Changing a nanobody against Immunity protein 8

The target is Immunity protein 8 from Deinococcus hopiensis: MSSGWSAGTERLPHPYNYGVTYQAEIQSWNIFGDWREPEEYEPADQQDFNLILQFEVGFLGEVGNEVFSIHVASLRFLQRSLLESRVVPLVQSIIVEQWDFSQIRRAIEDHLSNQQYENWEQLQRRTRLIGRSEFD

The starting nanobody, numbered sequentially along its chain: QVQLQESGGGLVQAGGSLRLSCAASGSTSYILAMGWYRQAPGKEREQVAGINSEGSTYYADSVKGRFTISRDNDTVYLQMNSLKPEDTAVYYCAAHAWDSLFSPDPAVYWGQGTQVTVSS

All structures here are computer models, and every effect on binding is predicted from them rather than measured.

What does p.Trp98Met, in the nanobody's CDR3, do to binding?

Result: Predicted affinity increases, and this mutant becomes the parent sequence. Trp98 lay against target Asn50, Ile52 and His71; methionine keeps the latter two. The nanobody shifts, its Leu32 moving from target Phe32 to Ile52, its Gln47 reaching target Trp35 and its Asn52 hydrogen-bonding to target Tyr41. A slimmer, flexible hydrophobic side chain may let it settle more comfortably.

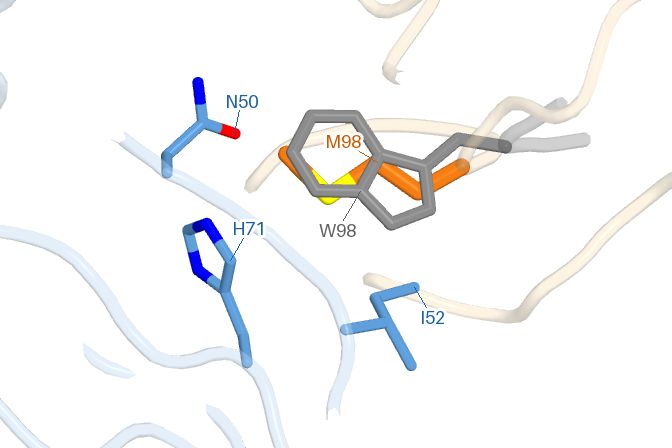
The p.Trp98Met change beside target Asn50, Ile52 and His71, with the old side chain gray, the new one orange and target residues blue. In every panel, a dashed line is a polar contact in that particular model; the text follows the consensus of the predictions, so the two can differ.

How does p.Tyr30Arg in CDR1 compare with this parent?

Result: It is predicted to boost binding and is carried forward. Neither side chain touches the target consistently, so direct contacts do not explain the gain. The nanobody shifts again: its Leu32 returns to target Phe32, Asn52 trades its bond to target Tyr41 for contact with Trp35, and Met98 reaches target Asn50.

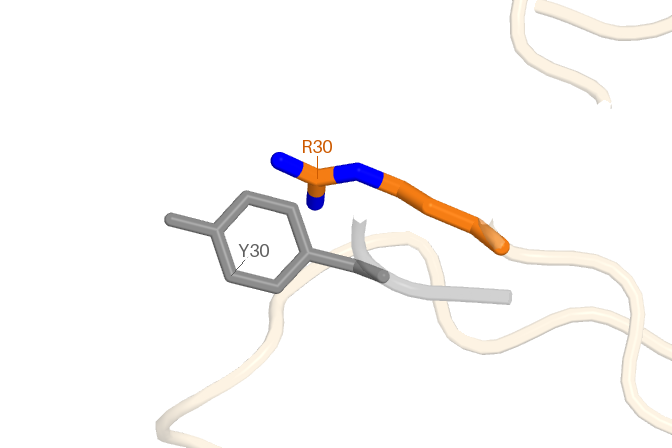
The p.Tyr30Arg change, with no target residue near enough to draw.

What follows from p.Phe102Leu in CDR3?

Result: Predicted affinity decreases sharply, so the parent sequence stays. Phe102 covered a mostly hydrophobic target patch of Phe77, Ser81, Val88, Pro89 and Leu90. Leucine keeps the backbone hydrogen bond to target Val91 but packs against only Pro89, and neighboring Leu101 loses its backbone bonds to target Asn50 and His71. Leucine is probably too small to replace the broad aromatic ring.

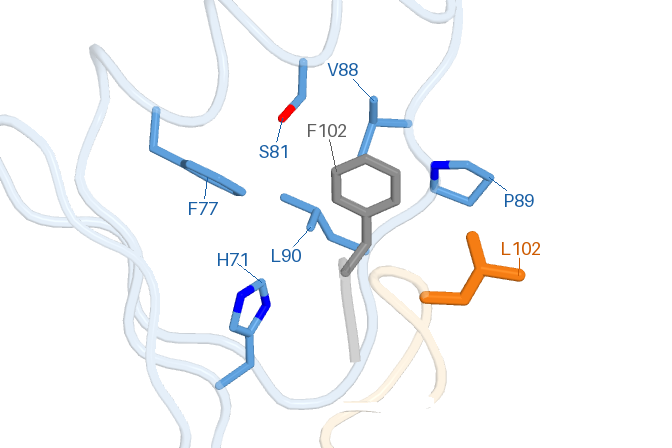
The p.Phe102Leu change with target His71, Phe77, Ser81, Val88, Pro89 and Leu90.

What happens with p.Pro104Thr, further along CDR3?

Result: This change is predicted to diminish binding greatly and is dropped. Threonine retains proline's contacts with target Ser69, Ile70, His71, Gln92 and Arg132, even adding a hydrogen bond to Gln92. However, the nanobody's Phe102 and Ser103 lose their hold on target Val91. Proline's ring restricts the backbone, so it may shape the loop for its neighbors.

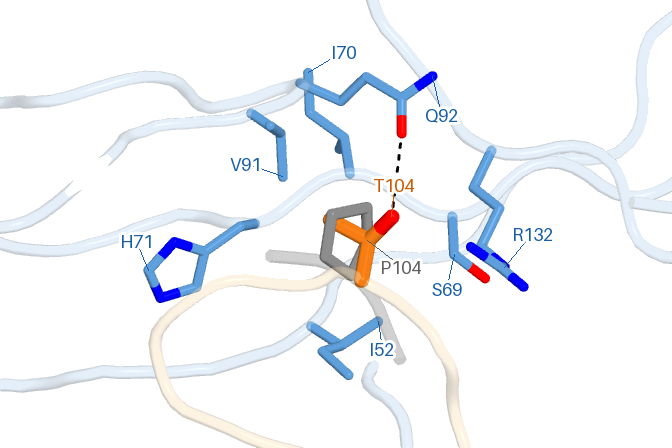
The p.Pro104Thr change among target Ile52, Ser69, Ile70, His71, Val91, Gln92 and Arg132.

How does the adjacent CDR3 change p.Asp105Gln fare?

Result: There is a large decrease in predicted affinity, and Asp105 is retained. The aspartate formed a salt bridge with target Arg132, whereas neutral glutamine merely rests against it. Nanobody Leu101 also loses both backbone bonds to the target. The charge pair likely helps secure the loop.

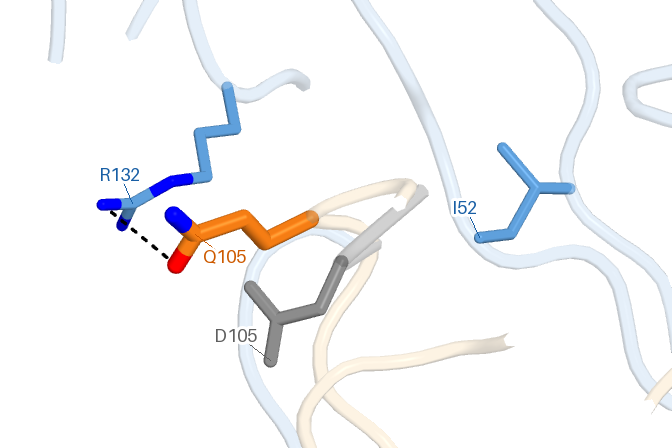
The p.Asp105Gln change with target Ile52 and Arg132.

What is the effect of p.Pro104Ser in CDR3?

Result: Serine is predicted to diminish binding severely, leaving the parent sequence in place. It touches target Ser69, Ile70 and His71 and hydrogen-bonds to Gln92, but lacks proline's packing against Gln92 and Arg132. As with threonine, nanobody Phe102 loses its backbone bond to target Val91. A new hydrogen bond apparently cannot make up for the missing ring.

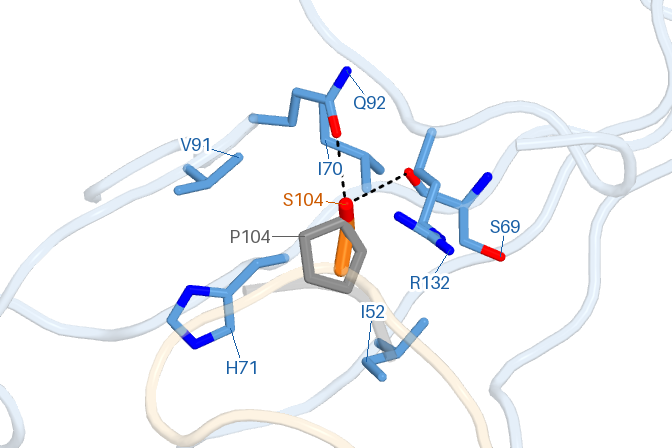
The p.Pro104Ser change among target Ile52, Ser69, Ile70, His71, Val91, Gln92 and Arg132.

Does p.Leu101Ile in CDR3 alter binding?

Result: Predicted affinity decreases, and leucine stays. Leu101 made backbone hydrogen bonds with target Asn50 and His71. Isoleucine keeps only the His71 bond and touches target Phe77, which nanobody Phe102 no longer reaches. Although the two residues are isomers, isoleucine branches closer to the backbone and may distort this stretch.

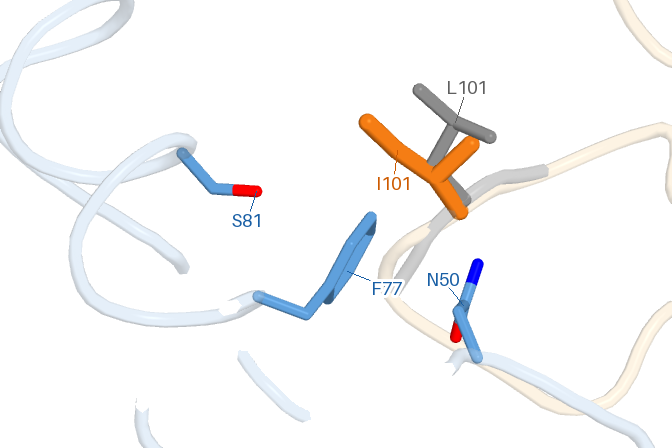
The p.Leu101Ile change near target Asn50, Phe77 and Ser81.

In CDR2, what does p.Glu54Tyr do?

Result: The mutant is set aside because it is predicted to diminish binding. Glu54 made a salt bridge with target Arg36 and a hydrogen bond to the backbone of Ala44. Tyrosine leans on target Pro43 and Ala44 but makes neither bond, suggesting that this loop favors a carboxylate over an aromatic surface.

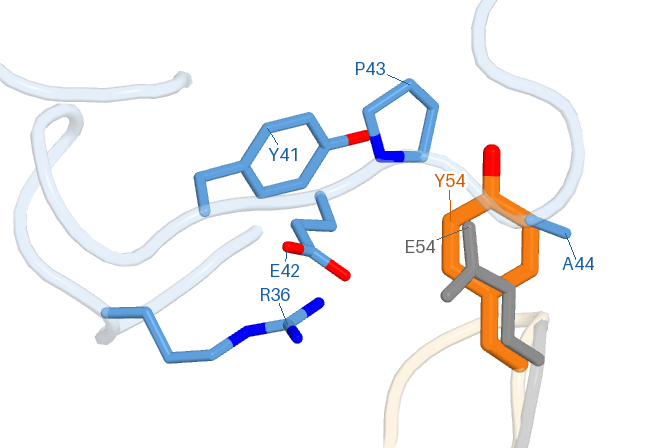
The p.Glu54Tyr change with target Arg36, Tyr41, Glu42, Pro43 and Ala44.

What comes of p.Ala97Val in CDR3?

Result: Predicted affinity is essentially unchanged, and the parent sequence is kept. Both residues only graze target Phe32, so the added bulk seems to find little to do. Elsewhere, nanobody Leu101 gains contact with target Phe77 while Glu54 loses its bond to target Ala44.

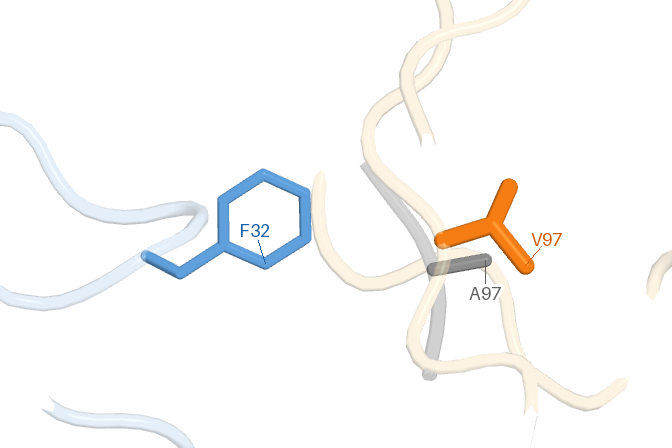
The p.Ala97Val change beside target Phe32.

How does the nanobody respond to p.Gly50Ser in CDR2?

Result: Predicted affinity decreases steeply, so glycine remains. Gly50 just brushed target Trp35, and serine makes no lasting target contact. Over in CDR3, Leu101 loses its bond to target Asn50 and Phe102 leaves target Phe77. Local contacts do not account for so large an effect, though even a small side chain might crowd the nanobody here.

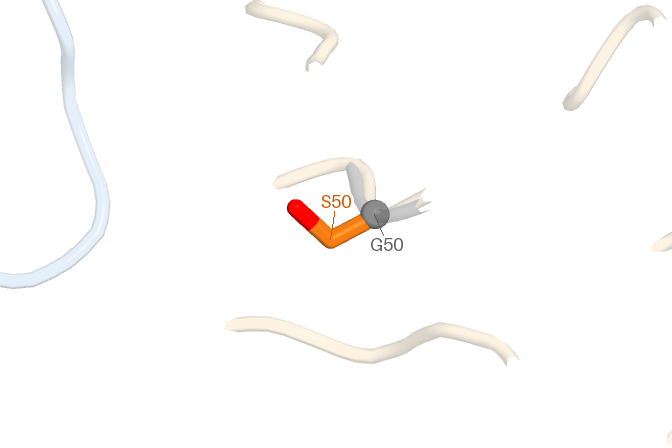
The p.Gly50Ser change, with the old nanobody overlaid on the new pose and no target residue close enough to show.

What about p.Asn52Arg, also in CDR2?

Result: Arginine is predicted to boost binding, making this mutant the new parent sequence. Asn52 hydrogen-bonded to target Asp34 and touched Trp35; arginine forms a salt bridge with Asp34 and lies against Tyr41. Nanobody Glu54 also gains a hydrogen bond to Tyr41, while Leu32 moves from target Phe32 to Ile52. The long, positive side chain appears to suit this acidic spot, outweighing a few lost packing contacts.

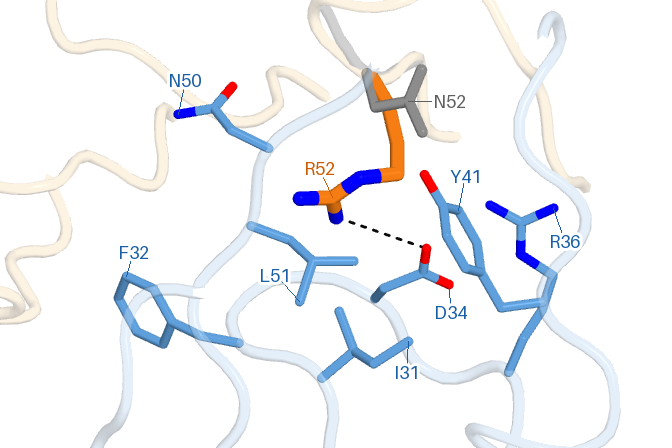
The p.Asn52Arg change with target Ile31, Phe32, Asp34, Arg36, Tyr41, Asn50 and Leu51, the old nanobody overlaid on the new pose.

Against that parent, how does p.Leu32Tyr in CDR1 perform?

Result: It is predicted to diminish binding by a wide margin and is discarded. Leucine nestled against target Asn50 and Ile52. Tyrosine touches Leu51 and Ile52 and hydrogen-bonds to the backbone of target Phe32, while nanobody Ser56 loses its bond to target Arg36. The larger ring may fit poorly, though the contacts alone leave the size of the drop unexplained.

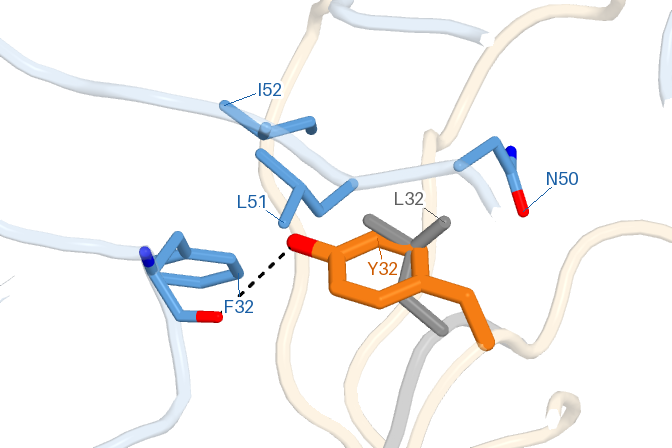
The p.Leu32Tyr change with target Phe32, Asn50, Leu51 and Ile52.

What does p.Phe102Trp do in CDR3?

Result: Predicted affinity holds about level, and phenylalanine is kept. In this parent, Phe102 touches target Val88 and Pro89 and makes a backbone bond with Val91. Tryptophan keeps only Pro89, which nanobody Leu101 now also reaches. Since leucine fared much worse in the earlier parent despite keeping the Val91 bond, aromatic bulk may matter more here than that bond.

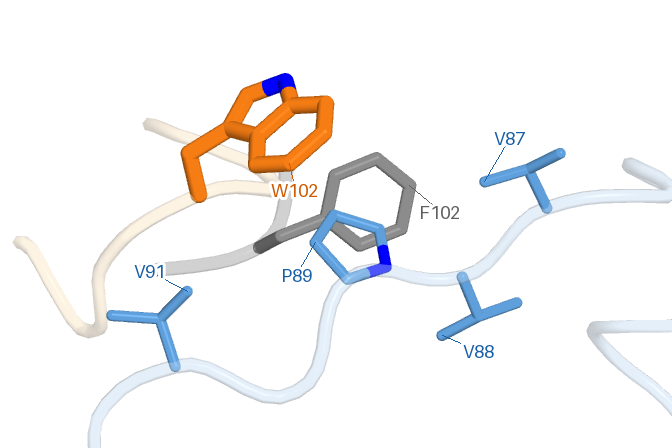
The p.Phe102Trp change with target Val87, Val88, Pro89 and Val91.

How does p.Pro104Asp in CDR3 affect binding?

Result: Aspartate is predicted to diminish binding and is not adopted. Proline sat snugly among target Ile52, Ser69, Ile70, His71, Gln92 and Arg132. Aspartate only skims Ile52, His71, Val91 and Ser93, forming no salt bridge with Arg132. As with threonine and serine, the site seems to prefer a rigid, nonpolar ring.

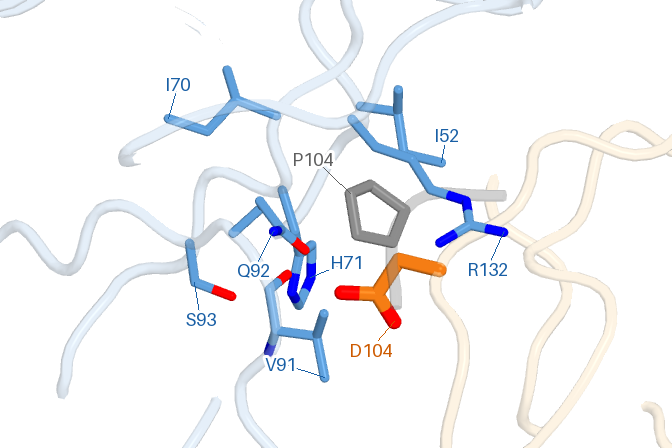
The p.Pro104Asp change near target Ile52, Ile70, His71, Val91, Gln92, Ser93 and Arg132.

What is the consequence of p.Gly55Pro in CDR2?

Result: Predicted affinity decreases, and the parent sequence stands. Either residue makes only glancing contact with target Ala44. With proline, however, nanobody Glu54 and Ser56 leave target Pro43, and Glu54 loses its bond to Ala44, although Arg52 gains one to the backbone of target Asn50. This turn probably needs backbone angles that glycine allows and proline does not.

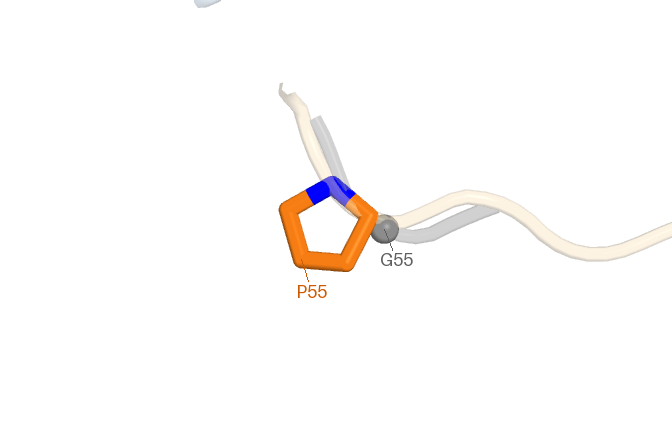
The p.Gly55Pro change, with no target residue within drawing range.

The best design overall carries p.Tyr30Arg/p.Asn52Arg/p.Trp98Met. Its interface is modelled with confidence, and its predicted affinity is far above that of the starting nanobody.

Its sequence is: QVQLQESGGGLVQAGGSLRLSCAASGSTSRILAMGWYRQAPGKEREQVAGIRSEGSTYYADSVKGRFTISRDNDTVYLQMNSLKPEDTAVYYCAAHAMDSLFSPDPAVYWGQGTQVTVSS

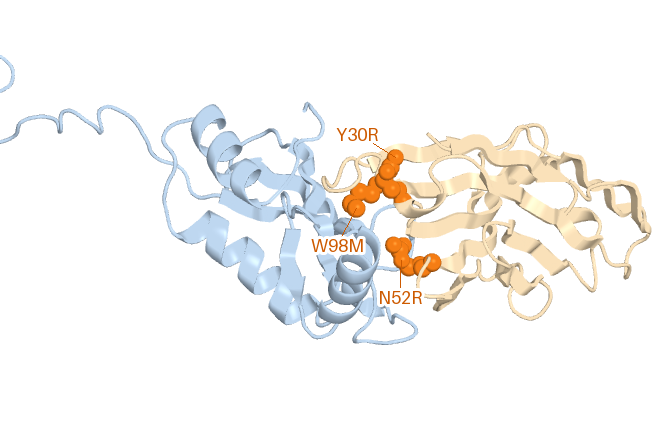
The whole final complex, with the target pale blue, the nanobody pale orange and side chains differing from the start as orange spheres.

For this target, the predictions favor a CDR3 with flexible, hydrophobic Met98 against target Ile52 and His71, a large aromatic at 102 by target Pro89, proline at 104 against the target's Ser69–His71 strand, and acidic Asp105 opposite target Arg132. In CDR2 they favor positive Arg52 facing target Asp34 and acidic Glu54 beside target Tyr41 and Ala44. In CDR1 they favor Leu32 against target Ile52 and, for unclear reasons, Arg30.

The predictions argue against polar replacements for nanobody Pro104, neutralizing Asp105, shrinking Phe102 to leucine, isoleucine at 101, tyrosine at 32 or 54, and replacing the glycines at 50 and 55 with serine and proline, respectively. Several of these changes add a contact while disturbing others, so each is best judged across the whole interface.